# Designing a minibinder against a core-binding domain protein

The target is a core-binding (CB) domain-containing protein from Pseudomonadota.

Target sequence: MTKQRLLDQVRDRIRTLHYSIRTEQAYVGWIKRFILYNNKKHPKDMGKLEIEAFLTHLAVKRNVSAGTQNQALNSILFLYRQVLNKGGRGVRSP

Starting binder: SPLDNDEEMADGEDDEGSEFAGLSTKEAVDVFFEEFYDDAAAGDPKMRDPAIRRRLKRLVRALRRELKAASPAERNEYEDMYVGMKAMWLRAR

Modelled complex:
Amino acid sequence: MTKQRLLDQVRDRIRTLHYSIRTEQAYVGWIKRFILYNNKKHPKDMGKLEIEAFLTHLAVKRNVSAGTQNQALNSILFLYRQVLNKGGRGVRSP
Amino acid sequence: SPLDNDEEMADGEDDEGSEFAGLSTKEAVDVFFEEFYDDAAAGDPKMRDPAIRRRLKRLVRALRRELKAASPAERNEYEDMYVGMKAMWLRAR
């Protein structure tokens, strides 16, 4: 159980890094969609398989462009690299 | 299609008039998601609270209506929202 809700941690980190409000909205939006797609697990318990499944879903079922898929991937990687895996640069994503 | 034979989510019988206190369906889903996504992911027993379940069911029904009425441009987002929120409701049964 976290001390702060995960999406609030994401917002705080984005703001600490001085990203724009548009970037914040985009990242949070994609992270929400990712969480909702994999709603059986908390993101801390997800990994490469869940990320690949979500991206495949976007490409195959939703026909999103490669650019949009990259935006989604970057948002999810931000979650794992900057929020969930903070300080663990030598540790792989979950 | 996610609109398949889900009779329990069909409109018509108990769809109350004060849907979401002036919020759009997307806004109401966002409010609920922000409030409960951690609890749902953790399997917290509060997700089985009848009032929370009733609120979630109303959102799923509203998403179903929006998905049925959605333009091609809107359909993908509503479908993902519907499928995900319905799964959350089913898990909390």

Every structure and binding outcome here is a computed prediction, not a measurement.

## Helix 1 and its neighbours

Q: Before ordering T25S, should we expect better or worse binding than from the reference, our best design so far?

A: Worse; predicted binding drops. Neither threonine nor serine at this helix 1 position holds a target contact. Elsewhere, binder E34 loses its salt bridge to target K32, while binder E77 and D80 settle against target R33, so the effect may be indirect.

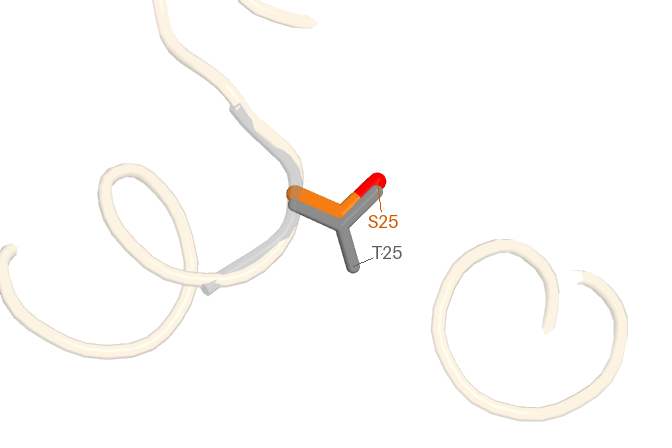
T25S, with the old binder overlaid on the new pose and no target residue close enough to draw; close-ups show old side chains gray, new ones orange and target residues blue. These views use one predicted model apiece and draw its polar contacts as dashes; the description keeps to bonds found in a majority of the models.

Q: Which bin fits E34D, A41V, D80L and R91Y together: stronger, weaker or unchanged?

A: Much weaker, by prediction, with no reliable bound arrangement. In the reference, binder E34 forms salt bridges with target R11 and K32, and binder D80 with target R33 and R62. Leucine cannot replace D80's charge, a plausible cost, though this trial isolates no swap.

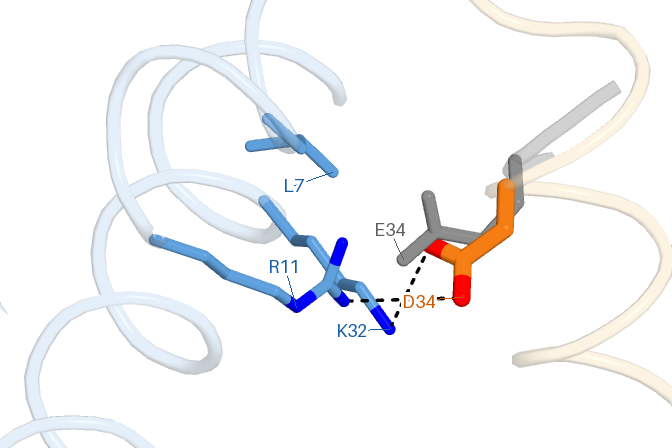
E34D with target L7, R11 and K32.

Q: D4E, E34D, D38E and W89Y: good idea or bad?

A: Good idea; predicted affinity rises, and this becomes the reference. Binder D34 keeps the bridge to target R11, leaves target K32 and hydrogen-bonds to the backbone of target L7, despite nearing the like charge of target D8. The longer binder E38 keeps its hydrogen bond to target H42 and adds packing there. Binder positions 4 and 89 make no lasting contact, so the helix 1 swaps seem the likelier contributors.

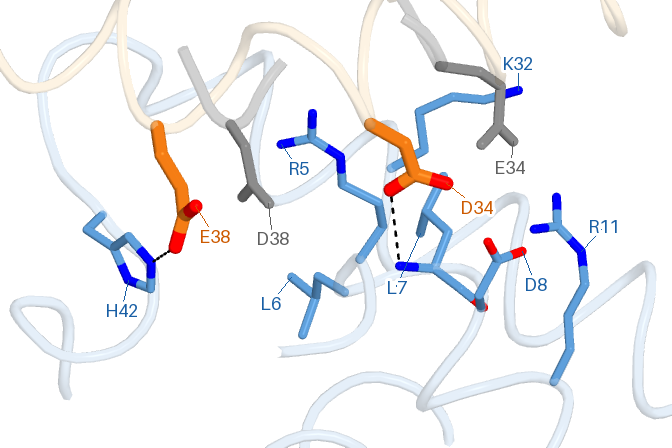
E34D and D38E with target R5, L7, D8, R11, K32 and H42.

Q: Which way does affinity move with E35V?

A: Sharply downward, in the prediction. Binder E35 only grazes target R5, yet the valine variant cannot be placed with confidence. An acid may be useful near that arginine, and valine is also a poor helix former.

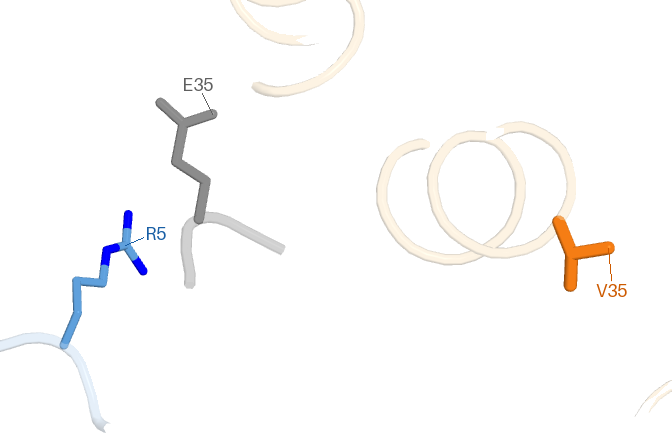
E35V, overlaid on the earlier pose, with target R5.

## Around target L36 and R5

Q: Is F33Y positive, negative or null for affinity?

A: Strongly negative, the prediction says, and the binding geometry becomes uncertain. Binder F33, on helix 1, rests against target L7, I35 and L36. Tyrosine's hydroxyl may find no hydrogen-bond partner in that greasy patch.

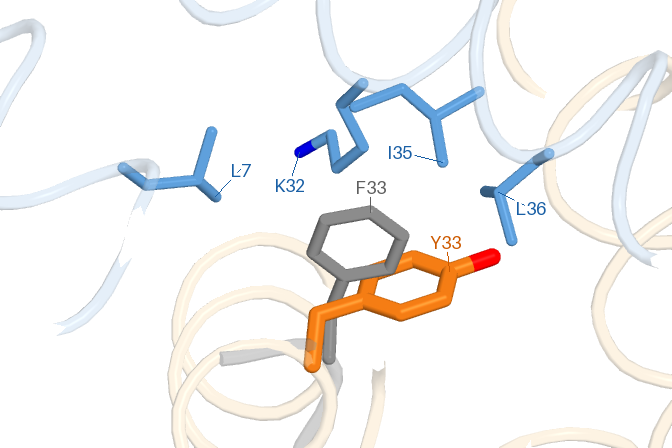
F33Y, overlaid on the earlier pose, with target L7, K32, I35 and L36.

Q: If the binder carried G84E, would it bind more strongly?

A: No, it is expected to weaken greatly, and no convincing complex emerges. Binder G84, on helix 3, just brushes target L36 and N39. A long, charged side chain probably lacks room there.

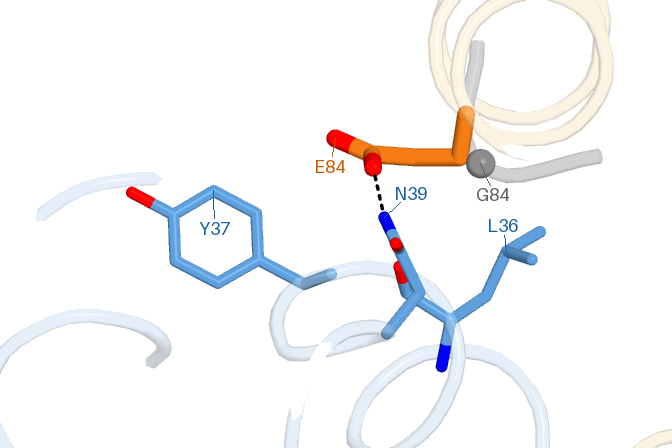
G84E with target L36, Y37 and N39.

Q: Suppose we order E35D: does it bind better or worse than the reference?

A: Better; modelled binding improves, and the swap is kept. Where glutamate only skims target R5, aspartate forms a salt bridge. The shorter acid apparently places its charge better, while valine has none to offer.

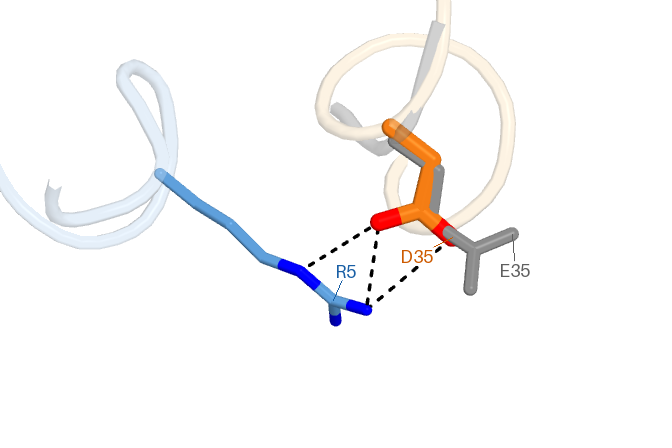
E35D with target R5.

## Along helices 1 and 3

Q: Where do D34S, A41I, E77I and M81F belong: stronger, weaker or unchanged?

A: Together they make a far weaker predicted binder. Binder S34 loses aspartate's hydrogen bonds to the backbone of target L6 and L7, and binder I77 nearly lets go of target R33. Binder I41 gains packing with target H42, and binder F81 with target R33 and L36. That added bulk seems not to repay the losses, though individual effects are unresolved.

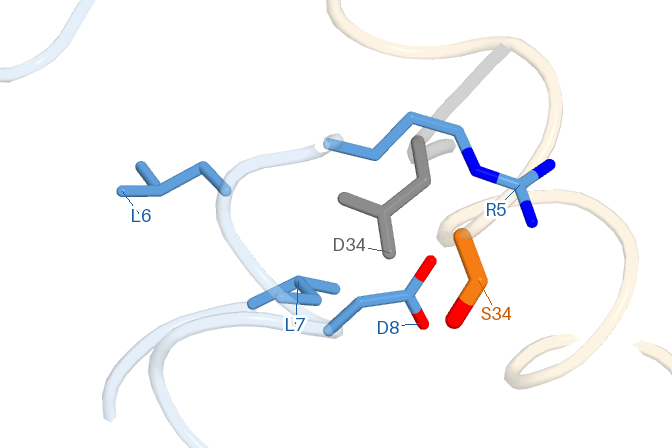
D34S with target R5, L6, L7 and D8.

Q: How about D34Y, E38D and N76Y: good idea or bad?

A: Bad idea; computed binding drops steeply, leaving no trustworthy pose. In the reference, binder D34 hydrogen-bonds to the target backbone, binder E38 reaches target K3 and H42, and binder N76 bonds to the backbone of target R62. Bulky rings and a shortened acid could each upset those close polar fits.

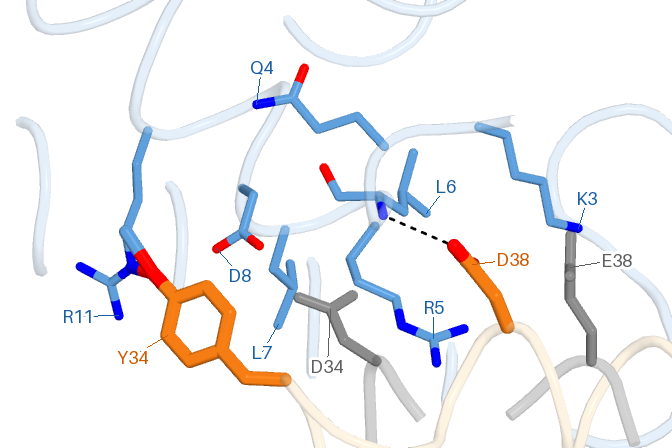
D34Y and E38D with target K3, R5, L6, L7, D8 and R11.

Q: In which direction does T25S move affinity on the present reference?

A: Upward, by prediction, so it is carried forward. Position 25 still stays clear of the target. Binder F32 now meets target L36, and binder N76 gains hydrogen bonds with target R33 and R62, while binder D34 releases target L7. The same swap hurts the starting design, so its effect appears to depend on the surrounding sequence.

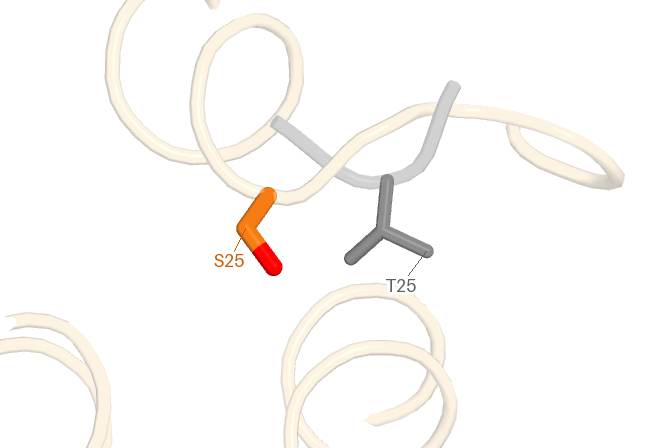
T25S, with the old binder overlaid on the new pose and no target residue near enough to show.

## Facing target R5 to R11

Q: How does D34E rate for affinity: positive, negative or null?

A: Heavily negative, as computed. Binder D34 has a backbone hydrogen bond with target R5; glutamate instead lies against target R5 and L7, bridges to target R11 and approaches the like-charged target D8. Meanwhile, the contacts just gained by binder F32 and N76 vanish. The longer side chain may buy local contacts at the expense of the overall fit.

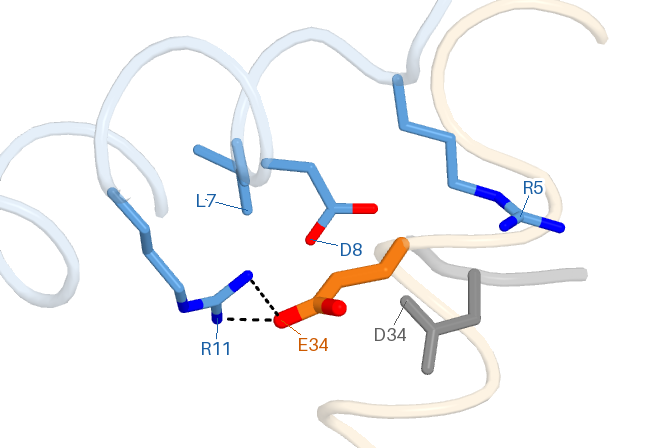
D34E with target R5, L7, D8 and R11.

Q: Would binding strengthen with F32V, D34E and M88F?

A: No, it is predicted to weaken markedly. The small binder V32 loses phenylalanine's contact with target L36, while binder F88 reaches that leucine and keeps methionine's contact with target N39. Binder E34 again sits near target D8 and R11. Since D34E is costly alone, the other swaps are hard to judge.

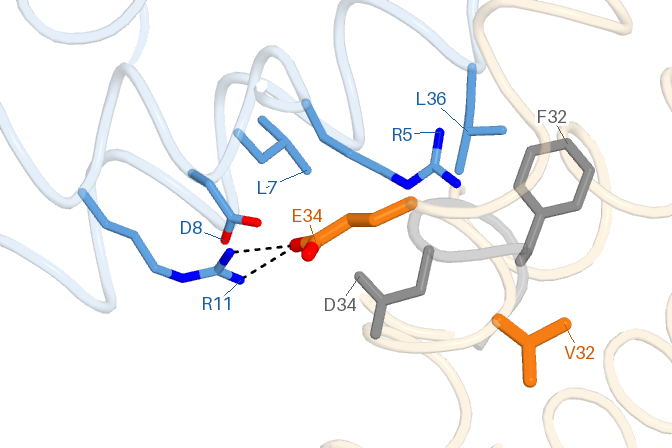
D34E and F32V with target R5, L7, D8, R11 and L36.

Q: If we order S1N, D34E and N76E together, is binding better or worse?

A: Far worse in the model. Binder E76 gains a salt bridge to target R33 but gives up asparagine's hydrogen bonds with target R33 and R62. Binder position 1, in a loop, makes no lasting contact either way. D34E could account for the drop.

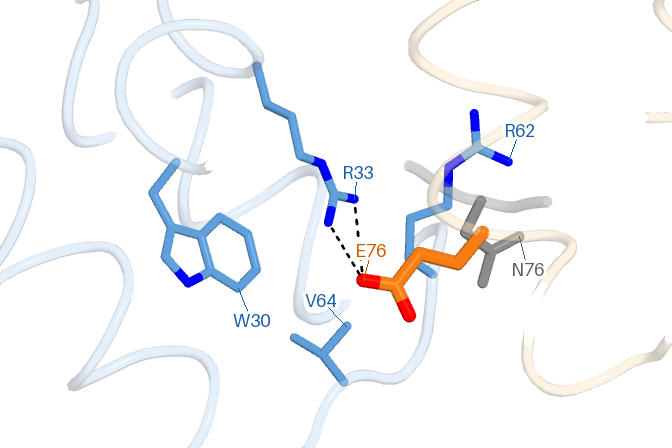
N76E with target W30, R33, R62 and V64.

Q: Which bin takes F33V, D34E and R91E: stronger, weaker or unchanged?

A: Much weaker, as predicted. Binder V33 touches only target L36, losing phenylalanine's reach to target L7, K32 and I35. Binder E91 trades arginine's hydrogen bonds with target N39 for a salt bridge to target K40. Both may matter, but D34E again clouds the comparison.

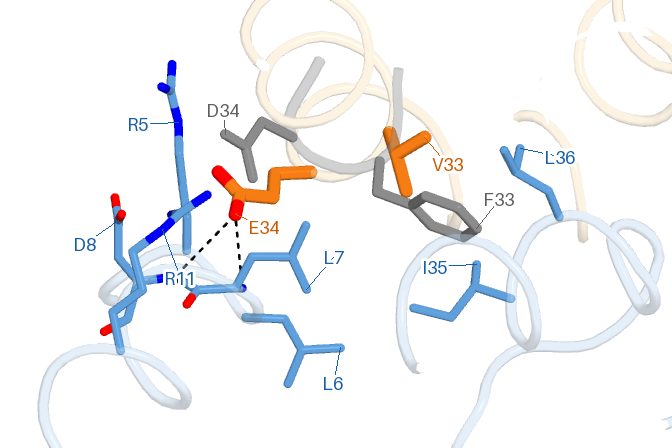
D34E and F33V, with the old binder overlaid on the new pose, beside target R5, L7, D8, R11, I35 and L36.

## The helix 3 acids and the periphery

Q: E77D, E79T, D80Q and A87G: a good or bad idea for binding?

A: Bad idea; predicted binding falls a long way, and the binder finds no dependable placement. In the reference, binder E77 leans on target R33, binder E79 pairs with target R62, and binder D80 bridges both arginines. Binder A87 hardly reaches target N39. Neutralizing positions 79 and 80 is the likeliest cause, though neither is tested alone.

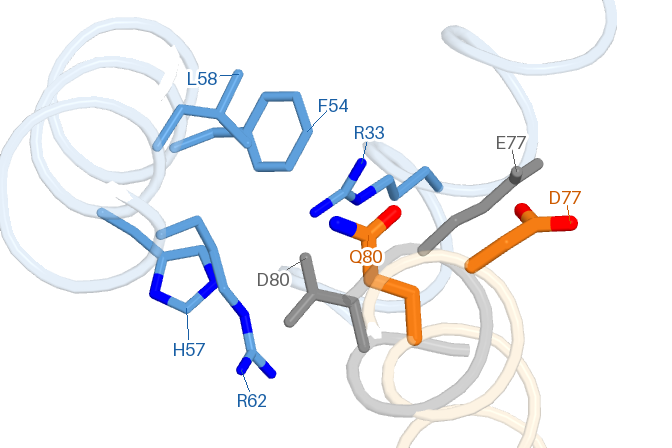
D80Q and E77D, overlaid on the earlier pose, with target R33, F54, H57, L58 and R62.

Q: Where does affinity go with E7P, A28L and V60I?

A: Upward in the prediction, making this the reference. These positions, in a loop, helix 1 and helix 2 respectively, hold no target contact before or after. Elsewhere, binder E38 gains packing with target R5 and binder N76 bonds to the backbone of target R62, while some packing at target H42 and R33 is lost. The contacts do not clearly explain the gain.

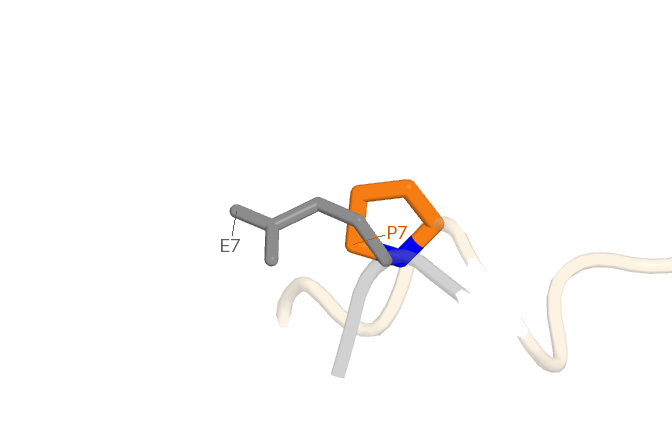
E7P, with no target residue close enough to draw.

## What the target wants

The best design overall is predicted to bind far better than the start. It carries D4E, E7P, T25S, A28L, E34D, E35D, D38E, V60I and W89Y.

Final binder: SPLENDPEMADGEDDEGSEFAGLSSKELVDVFFDDFYEDAAAGDPKMRDPAIRRRLKRLIRALRRELKAASPAERNEYEDMYVGMKAMYLRAR

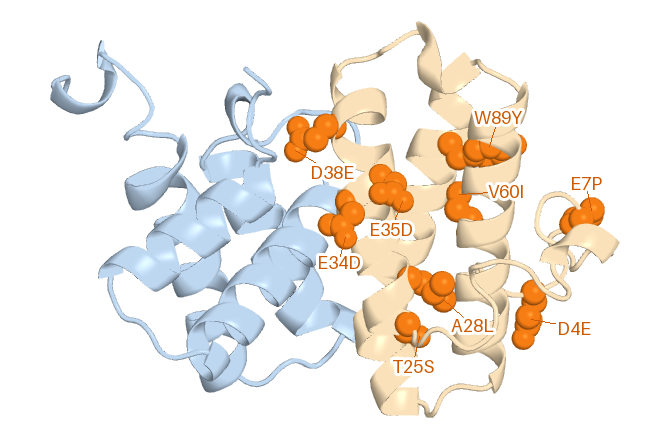
The final complex, with the target pale blue, the binder pale orange and side chains that differ from the start as orange spheres.

The predictions favor a hydrophobic centre, with binder F33 covering target L7, I35 and L36, and binder F32, M81 and M85 also meeting that last leucine. Around it they favor acids facing basic residues: binder D30 at target K32, binder E79 at target R62, and binder D80 between target R33 and R62. Binder N76 and R91 supply hydrogen bonds to target R62 and N39, respectively.

Near target R5, the predictions prefer short aspartates at binder positions 34 and 35, although the D35 salt bridge is absent from the final model. Binder E38 bonds to the backbone of target L6, but its benefit is never isolated.

They argue against tyrosine at binder position 33, glutamate at 34 or 84, valine at 35 and, less certainly, removing the helix 3 acids. A new salt bridge does not guarantee better predicted binding, and swaps away from the interface are best judged in the sequence that will carry them.